Q: What surface of the target does the binder cover?

A: The target is a YlxR domain-containing protein, possibly just one domain of it. The binder, a nanobody, covers a mostly helical patch, along with neighbouring strands and loops. All structures and binding outcomes here are computed, not measured.

Q: The target sequence is: MSQPIRMCIVCRERSLQDSLQRLQIVNGELMLFSKVGRSFYICKACMTNNEKKVVKILNNKCKTNHKAMMEFGKIFKEIGSNG

The starting nanobody is: QVQLQESGGGLVQPGGSLTLSCAASGYSSFILVSGWFRQAPGKENEGVAAIAARSRSTTYADSVKGRFTISRDNAKDTVYLRMNSLKPEDTAIYYCASLAIDIRPLERRLYWGQGTQVTVSS

Folding the sequences together gives this model.
């Protein structure tokens, strides 16, 4: 066995780590795993066939939108700086 | 994938009011922040207002503070811009925009509507 077994957080089924999408939340922001910190996994079948539940779970994990609001605000400010 | 549809634009007299709506639909995405931008004839786009989807935190351009109110109905995935005390300077095409997370492929994307015309004139 060349890789660990992990659980999909959507369907709760276990699979080889390479068969799963590995993700993390940093400061309320969803991202691909970046080598450090806690991560979680979603299987490819759920990403394809269980999209509504995937979206609901990911949306709930992104509880704050501080960085997204700042990012949107940069676009807003760049456009509006001429007004 | 998100599609945005604006409505509620039209012709109004100075001092009048309008409410714009932006209905979001689509699959495999969730919205983080929504807002309104506008482009007057011969001018560059400018930001008008923004609202965070979960926290409902808002921001406004100085030129519209106290006159415009942004709000969101998360159950309907719809954002509203209530515009009061309209001035001729508010004449523009108003565009809805949303910053979202797509899940296939997993990425942040900024989505735009096609715009709705607001004309303030006597």
């Amino acid at each position: 066995m060349s890789q660990p077994i992990r659980m999909c957080i959507v369907c709760r089924e276990r699979s080889l780590q390479d068969s799963l999408q590995r993700l993390q939340i940093v400061n309320g922001e969803l991202m691909l795993f970046s080598k450090v910190g806690r991560s979680f996994y979603i299987c490819k079948a759920c990403m394809t066939n269980n999209e509504k539940k995937v979206v609901k779970i990911l949306n709930n994990k992104c509880k704050t939108n501080h960085k997204a609001m700042m990012e949107f605000g940069k676009i807003f400010k760049e456009i509006g700086s001429n007004g | 994938q998100v599609q945005l549809q604006e409505s509620g634009g039209g012709l109004v007299q100075p001092g009048g009011s309008l409410t714009l709506s932006c209905a979001a639909s689509g699959y495999s995405s969730f919205i983080l922040v929504s807002g309104w931008f506008r482009q007057a004839p011969g001018k560059e786009n400018e930001g008008v207002a923004a609202i965070a989807a979960r926290s409902r935190s808002t921001t406004y351009a100085d030129s519209v503070k106290g006159r415009f109110t942004i709000s969101r109905d998360n159950a309907k995935d719809t954002v509203y811009l209530r515009m009061n005390s309209l001035k001729p300077e508010d004449t523009a095409i108003y565009y809805c925009a949303s910053l979202a997370i797509d899940i296939r492929p997993l990425e942040r994307r900024l989505y735009w509507g096609q715009g709705t015309q607001v004309t303030v004139s006597s």

Numbering runs sequentially along each chain, not by an antibody scheme. In which direction does the binder change p.Ala97Ser push binding?

A: Nowhere; predicted binding stays put. Ala97, in the binder's CDR3 loop, rests against the target's Phe72, and serine does the same. The extra hydroxyl seems tolerated but adds nothing, so the starting design remains the best design so far.

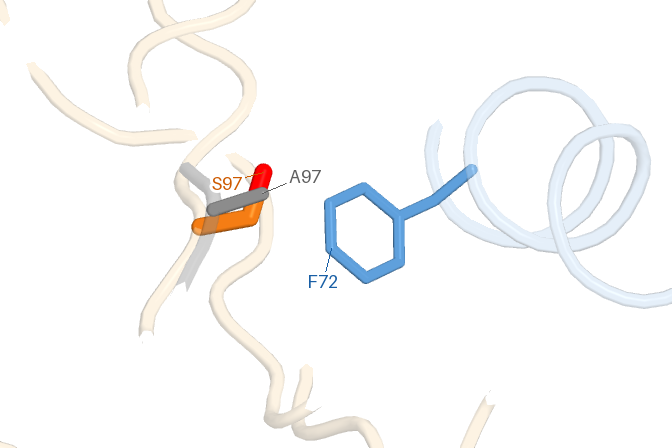
The change p.Ala97Ser beside target Phe72, with the old side chain gray, the new one orange and target residues blue. The close-ups each come from a single predicted structure, whose polar contacts are dashed; a bond that most other predictions lack is treated as absent in the text.

Q: How does p.Gly35Ala/p.Arg104Asn fare against the best design so far?

A: It fares worse in the prediction and is dropped. In CDR1, Gly35 grazes the target's Phe72, while CDR3's Arg104 lies against target Met47 and forms a salt bridge with Glu51. Asparagine is shorter and uncharged, and alanine adds bulk, so either could matter. The variant has no reliable placement from which to read new contacts.

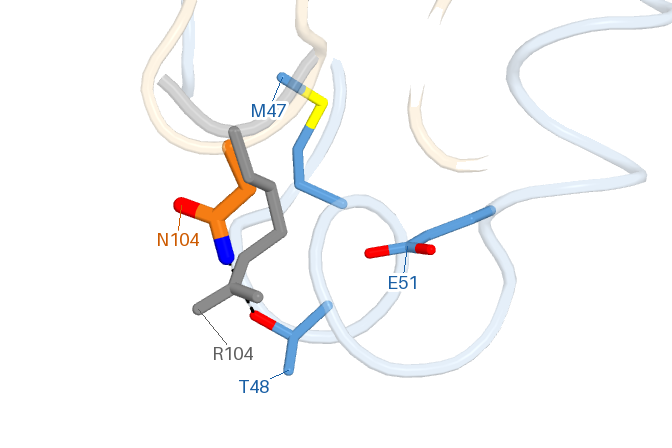
The change p.Arg104Asn with target Met47, Thr48 and Glu51.

Q: Does p.Leu32His/p.Leu110Glu strengthen, weaken or preserve binding?

A: It weakens it greatly, by this estimate, and is discarded. The binder's Leu32, in CDR1, sits against target Ala68, and its Leu110, in CDR3, against Phe72. Polar replacements probably suit these nonpolar partners poorly, though the new arrangement is uncertain.

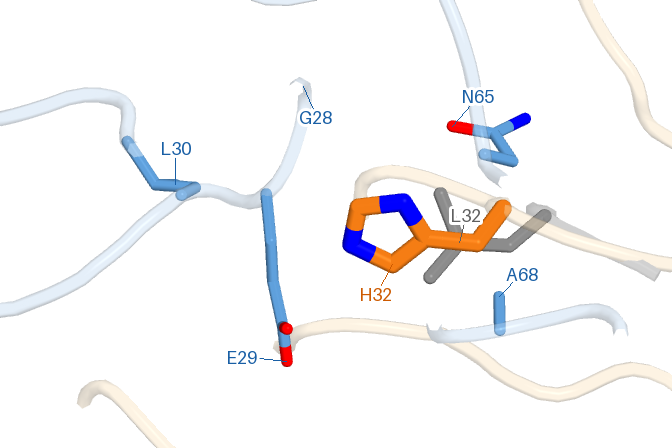
The change p.Leu32His with target residues including Leu30, Asn65 and Ala68.

Q: What does p.Leu32Ile/p.Arg54Leu do to the strength of the complex?

A: It is predicted to weaken it sharply, so neither change stays. Isoleucine keeps the binder's position 32 hydrophobic but branches nearer the backbone, which may alter its fit against target Ala68. CDR2's Arg54 skims the target's Asn59, Asn60, Cys62, Lys63 and Asn65, a mostly polar stretch to which leucine's side chain offers no hydrogen bonds. No dependable pose emerges.

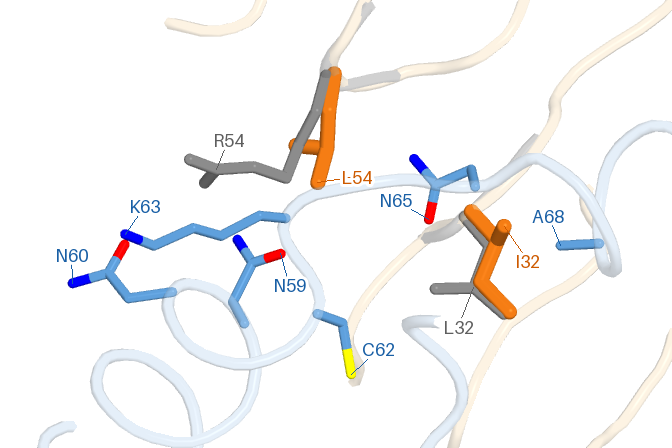
The changes p.Leu32Ile/p.Arg54Leu, laid onto the earlier design's pose, near target Asn59, Cys62, Asn65 and Ala68.

Q: Is p.Phe30Arg/p.Thr58Asn a help, a hindrance, or neither?

A: A predicted hindrance, and it is set aside. The ring of CDR1's Phe30 nestles against the target's Val55, Leu58, Asn59 and Cys62, whereas CDR2's Thr58 only brushes Met69. A charge on that largely nonpolar patch is the likelier problem, but the changes come together and the variant's position is unresolved.

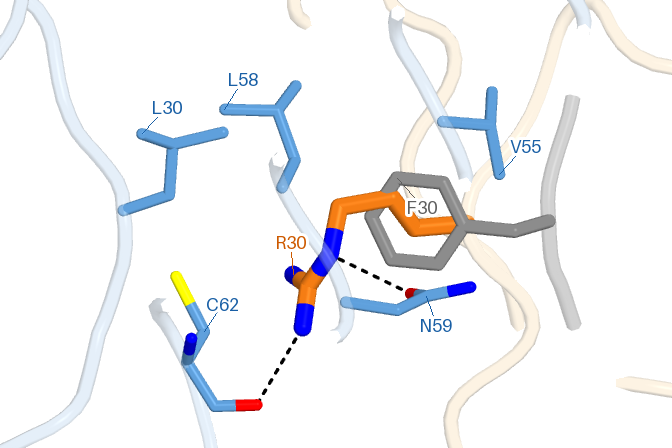
The change p.Phe30Arg with target Leu30, Val55, Leu58, Asn59 and Cys62.

Q: Which way does p.Ser28Gly/p.Ser57Asp push binding?

A: Upward, in the model, making this the best design so far. CDR1's Ser28 hydrogen-bonds to the target's Glu51; glycine gives that up and only grazes Glu51 and Val55. In CDR2, Asp57 brushes target Met69 just as serine does. These contacts do not explain the gain, and neither change can be credited alone.

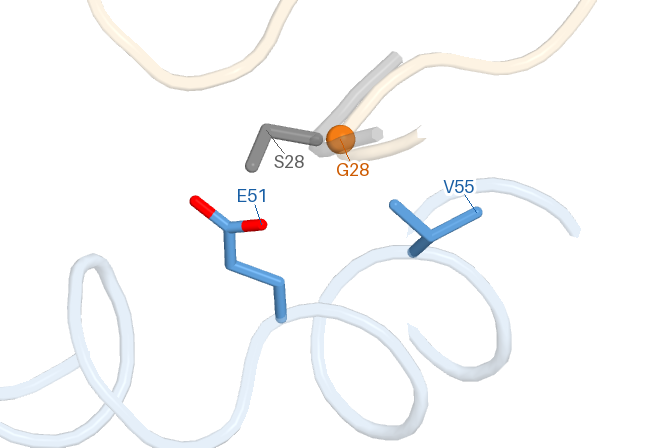
The change p.Ser28Gly with target Glu51 and Val55.

Q: How does p.Phe30Arg/p.Val33Ala compare with that design?

A: It is predicted to fare far worse and is not kept. The binder again loses the Phe30 ring, while alanine shortens CDR1's Val33, which fits against the target's Ala68, Met69 and Phe72. Both plausibly cost hydrophobic packing, although the modelled complex is too uncertain to show it.

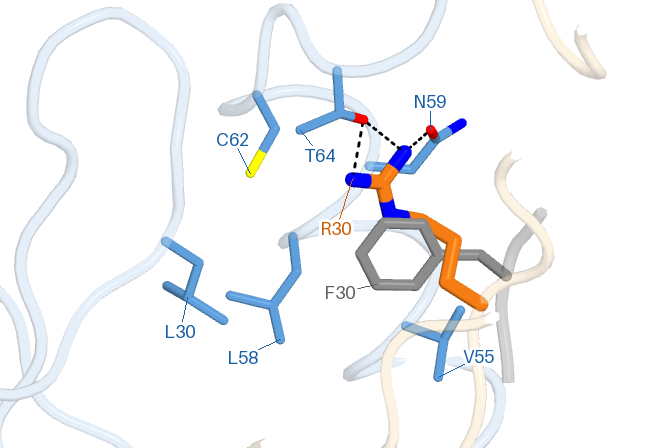
The change p.Phe30Arg with target residues including Val55, Leu58, Cys62 and Thr64.

Q: What is your estimate for p.Gly35Ser/p.Thr59Gly: stronger, weaker or unchanged?

A: Much weaker, by this estimate, so it is dropped. Serine adds a polar side chain where the binder's Gly35 just reaches target Phe72, and glycine strips away CDR2's Thr59 side chain, which leans on Met69. Crowding or lost packing could be responsible; there is no trustworthy pose to tell.

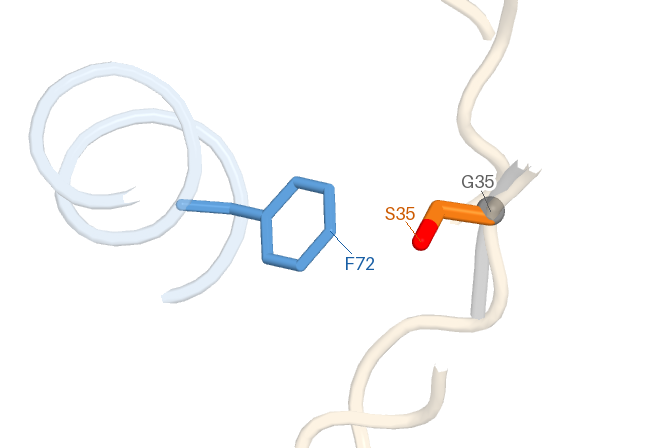
The change p.Gly35Ser beside target Phe72.

Q: What does p.Gly28Pro do to the complex?

A: It weakens the predicted complex, and glycine stays. The binder's Gly28 has only glancing contact with target Glu51 and Val55, yet with proline the binder finds no convincing placement. Since both serine and glycine allow one, proline's rigid ring may impose an unsuitable shape on CDR1.

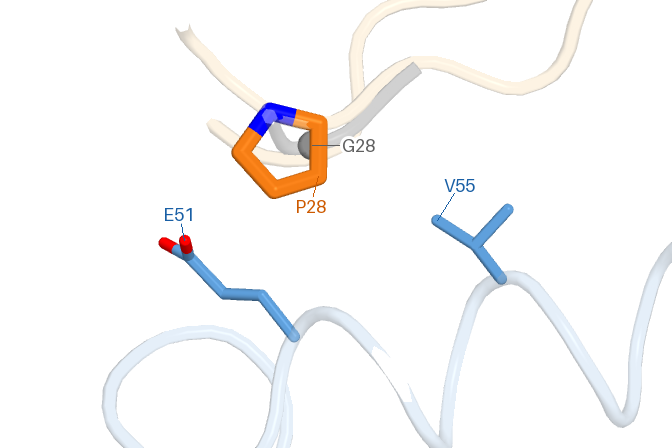
The change p.Gly28Pro with target Glu51 and Val55.

Q: What is your verdict on p.Phe30Pro/p.Asp102Gly?

A: A large hindrance, as modelled, and not carried forward. Proline removes the binder's aromatic ring from the patch around target Leu58 and restricts the backbone. Asp102 has no lasting target contact, though glycine there could loosen CDR3. Losing the ring is the more obvious suspect, but the variant's contacts cannot be established.

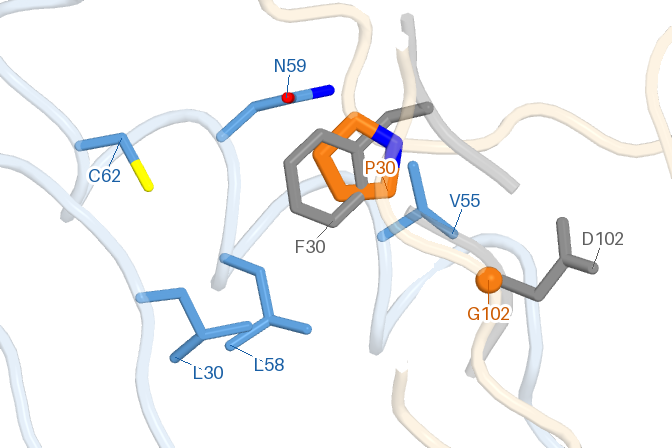
The change p.Phe30Pro, from p.Phe30Pro/p.Asp102Gly, with target Leu30, Val55, Leu58, Asn59 and Cys62.

Q: In which direction does p.Ile51Met move binding?

A: Neither way; the prediction is about level. At this CDR2 position, isoleucine and methionine alike scarcely reach the target's Met69, so swapping one hydrophobic side chain for another seems to matter little. Isoleucine stays.

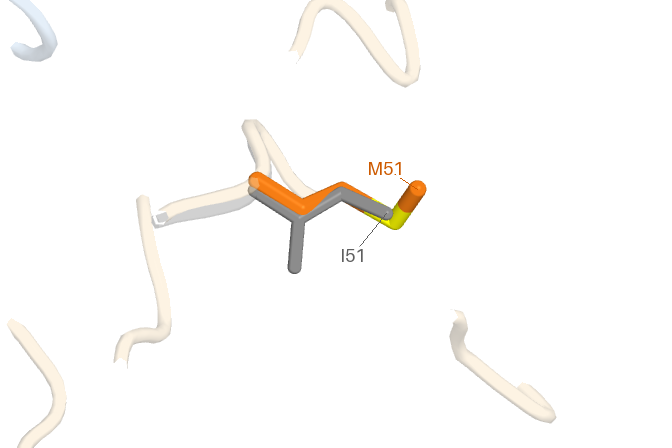
The change p.Ile51Met, with no target residue close enough to draw.

Q: How does p.Leu106Phe fare?

A: Worse, according to the prediction, so leucine is retained. CDR3's Leu106 rests on the target's Leu32. Phenylalanine instead meets target Gln21, Leu23, Leu30, Met47 and Leu58, and the binder's Arg54 gains contact with target Asn59. The wider contact does not explain the decline; perhaps the larger ring fits only by straining the loop.

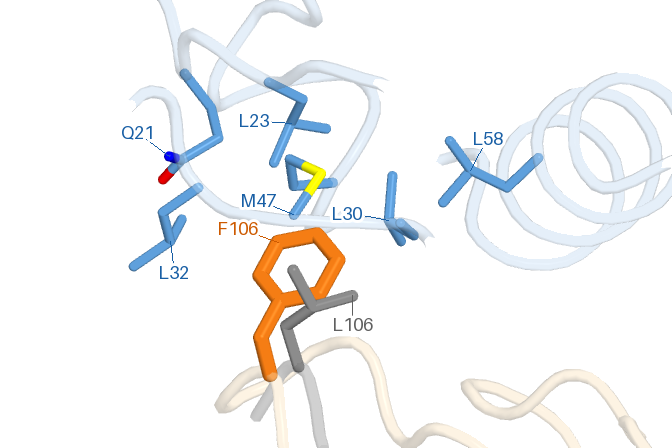
The change p.Leu106Phe with target Gln21, Leu23, Leu30, Leu32, Met47 and Leu58.

Q: Would you expect p.Ser55Gly to strengthen, weaken or preserve binding?

A: It strengthens it, by this estimate, and becomes the best design so far. CDR2's Ser55 sits against target Thr64, whereas glycine merely grazes Lys63. However, the binder's Arg54 now hydrogen-bonds to target Asn59 and lies along Cys62, and its Ala50 reaches target Phe76. Packing is lost between binder Phe30 and target Val55, binder Glu44 and target Gly80, and binder Ala97 and target Phe72. Glycine's flexibility may let CDR2 settle better, outweighing those losses.

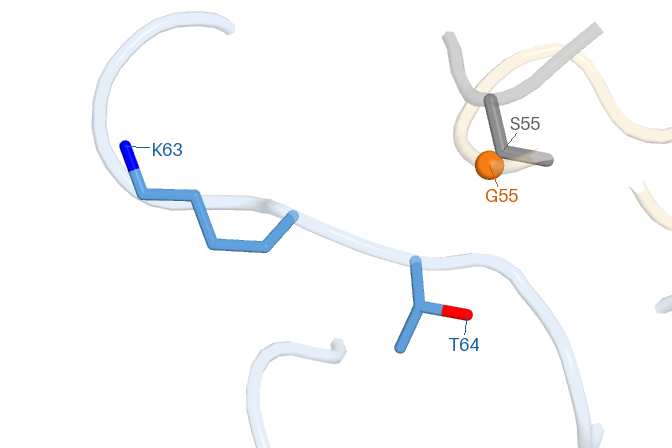
The change p.Ser55Gly with target Lys63 and Thr64.

Q: What does p.Val33Gln/p.Arg54His do to the strength of the complex?

A: It weakens it severely in the model and is discarded. Glutamine brings a longer, polar side chain to the binder's contact with target Ala68, Met69 and Phe72. Histidine probably lacks the reach of the binder's Arg54, which by now hydrogen-bonds to target Asn59 and Asn65 and lies against Cys62 and Thr64. With no reliable pose, either could be the cause.

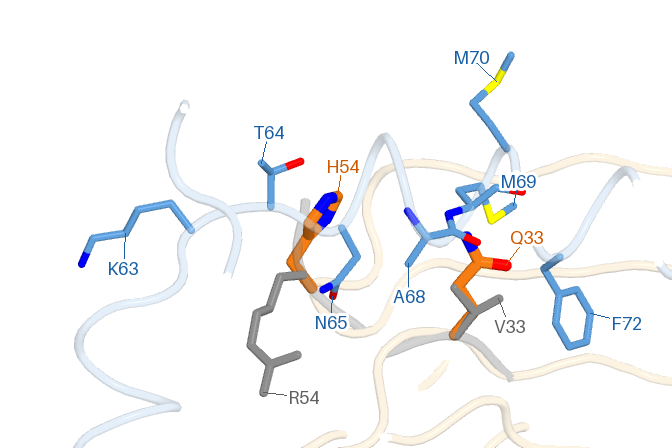
The changes p.Val33Gln/p.Arg54His, laid onto the earlier design's pose, near target Thr64, Asn65, Ala68, Met69 and Phe72.

Q: Does p.Leu32Thr/p.Gly35Gln help, hinder, or do neither?

A: It is predicted to hinder greatly and is left behind. Threonine offers target Ala68 less nonpolar surface than the binder's Leu32 does, and glutamine needs far more room than Gly35 beside target Phe72. Both explanations are tentative, as the binder's placement becomes unclear.

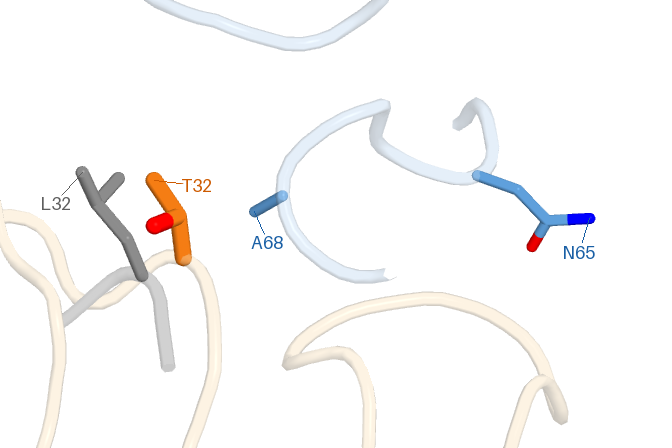
The change p.Leu32Thr with target Asn65 and Ala68.

Q: Where does p.Leu32Pro/p.Ile101Pro push binding?

A: Steeply downward, in the prediction, so it is dropped. The binder's Leu32 contacts target Ala68, and CDR3's Ile101 contacts the target's Leu30 and Leu32. Proline in both loops could distort their backbones as well as reduce packing, and no credible pose results.

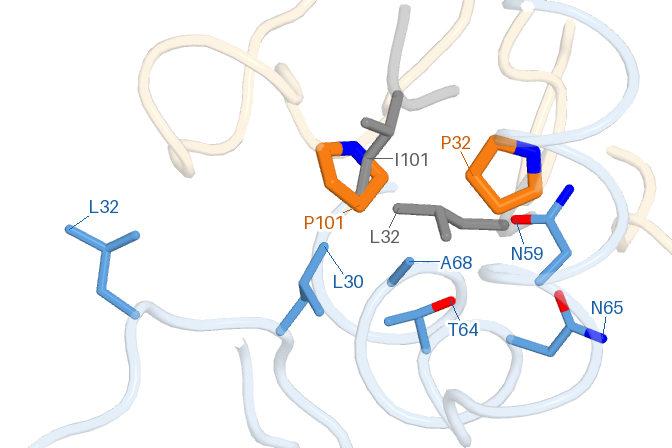
The changes p.Leu32Pro/p.Ile101Pro with target residues including Leu30, Leu32, Asn65 and Ala68.

Q: How does p.Ser29Ala fare against the best design so far?

A: About equally, as computed. Serine and alanine at this CDR1 position both only skim target Val55, suggesting that the hydroxyl contributes little. Serine stays.

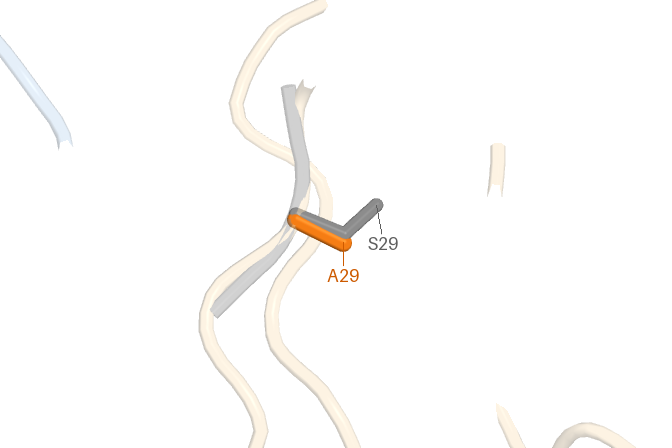
The change p.Ser29Ala, with no target residue close enough to draw.

Q: Does p.Ser34Thr/p.Pro105Thr strengthen, weaken or preserve binding?

A: It strengthens it, by this estimate, and both changes are kept. CDR1's position 34 brushes target Phe72 before and after, and CDR3's position 105 has no stable contact either way. Elsewhere, backbone-to-backbone hydrogen bonds appear between binder Arg54 and target Asn65, and between binder Gly55 and target Lys63. The effect is probably indirect, through loop shape, and cannot be assigned to one change.

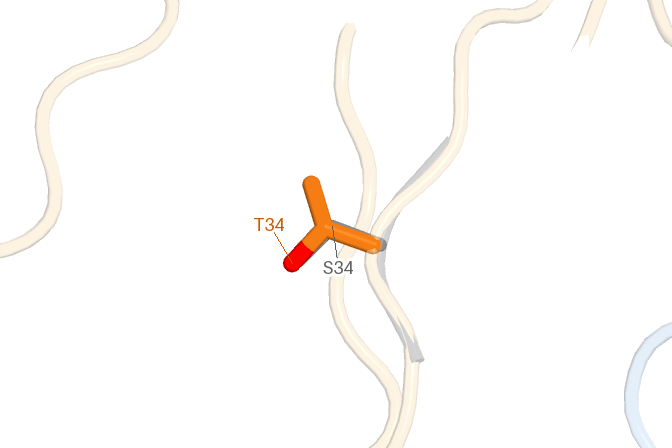
The change p.Ser34Thr, with no target residue close enough to draw.

Q: Which design is best overall?

A: That last one, carrying p.Ser28Gly/p.Ser34Thr/p.Ser55Gly/p.Ser57Asp/p.Pro105Thr. It is predicted to bind far better than the start, with moderate confidence in the modelled interface.

Its sequence is: QVQLQESGGGLVQPGGSLTLSCAASGYGSFILVTGWFRQAPGKENEGVAAIAARGRDTTYADSVKGRFTISRDNAKDTVYLRMNSLKPEDTAIYYCASLAIDIRTLERRLYWGQGTQVTVSS

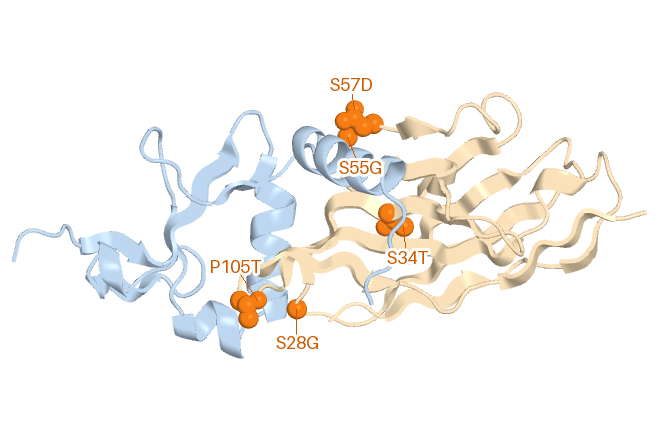
The whole final complex, with the target pale blue, the binder pale orange and side chains that differ from the start as orange spheres.

Q: What does this target want from a binder?

A: The predictions favor hydrophobic cover for the target's helix running through Ala68, Met69, Phe72 and Phe76, supplied by the binder's Leu32, Val33, Phe37, Ala50, Leu99 and Leu110, with Thr59 alongside. They also favor the binder's aromatic Phe30 beside target Leu58 and Cys62, and aliphatic Ile103 and Leu106 near target Met47.

Long, polar side chains serve the edges. The binder's Arg54 hydrogen-bonds to target Asn59 and Asn65, while its Arg104 and Arg108 pair with target Glu51 and Glu71. Binder Asp57 ends up hydrogen-bonded to target His66, and glycine at binder position 55 appears to help CDR2 meet the target's loop.

The predictions argue against proline at binder position 28 and phenylalanine at 106. Every variant replacing binder Phe30, Leu32, Val33, Gly35 or Arg54 also fares worse, though always with a second change, so keeping them is prudent rather than individually proven. The favored changes leave the hydrophobic anchors intact and adjust the loop residues around them.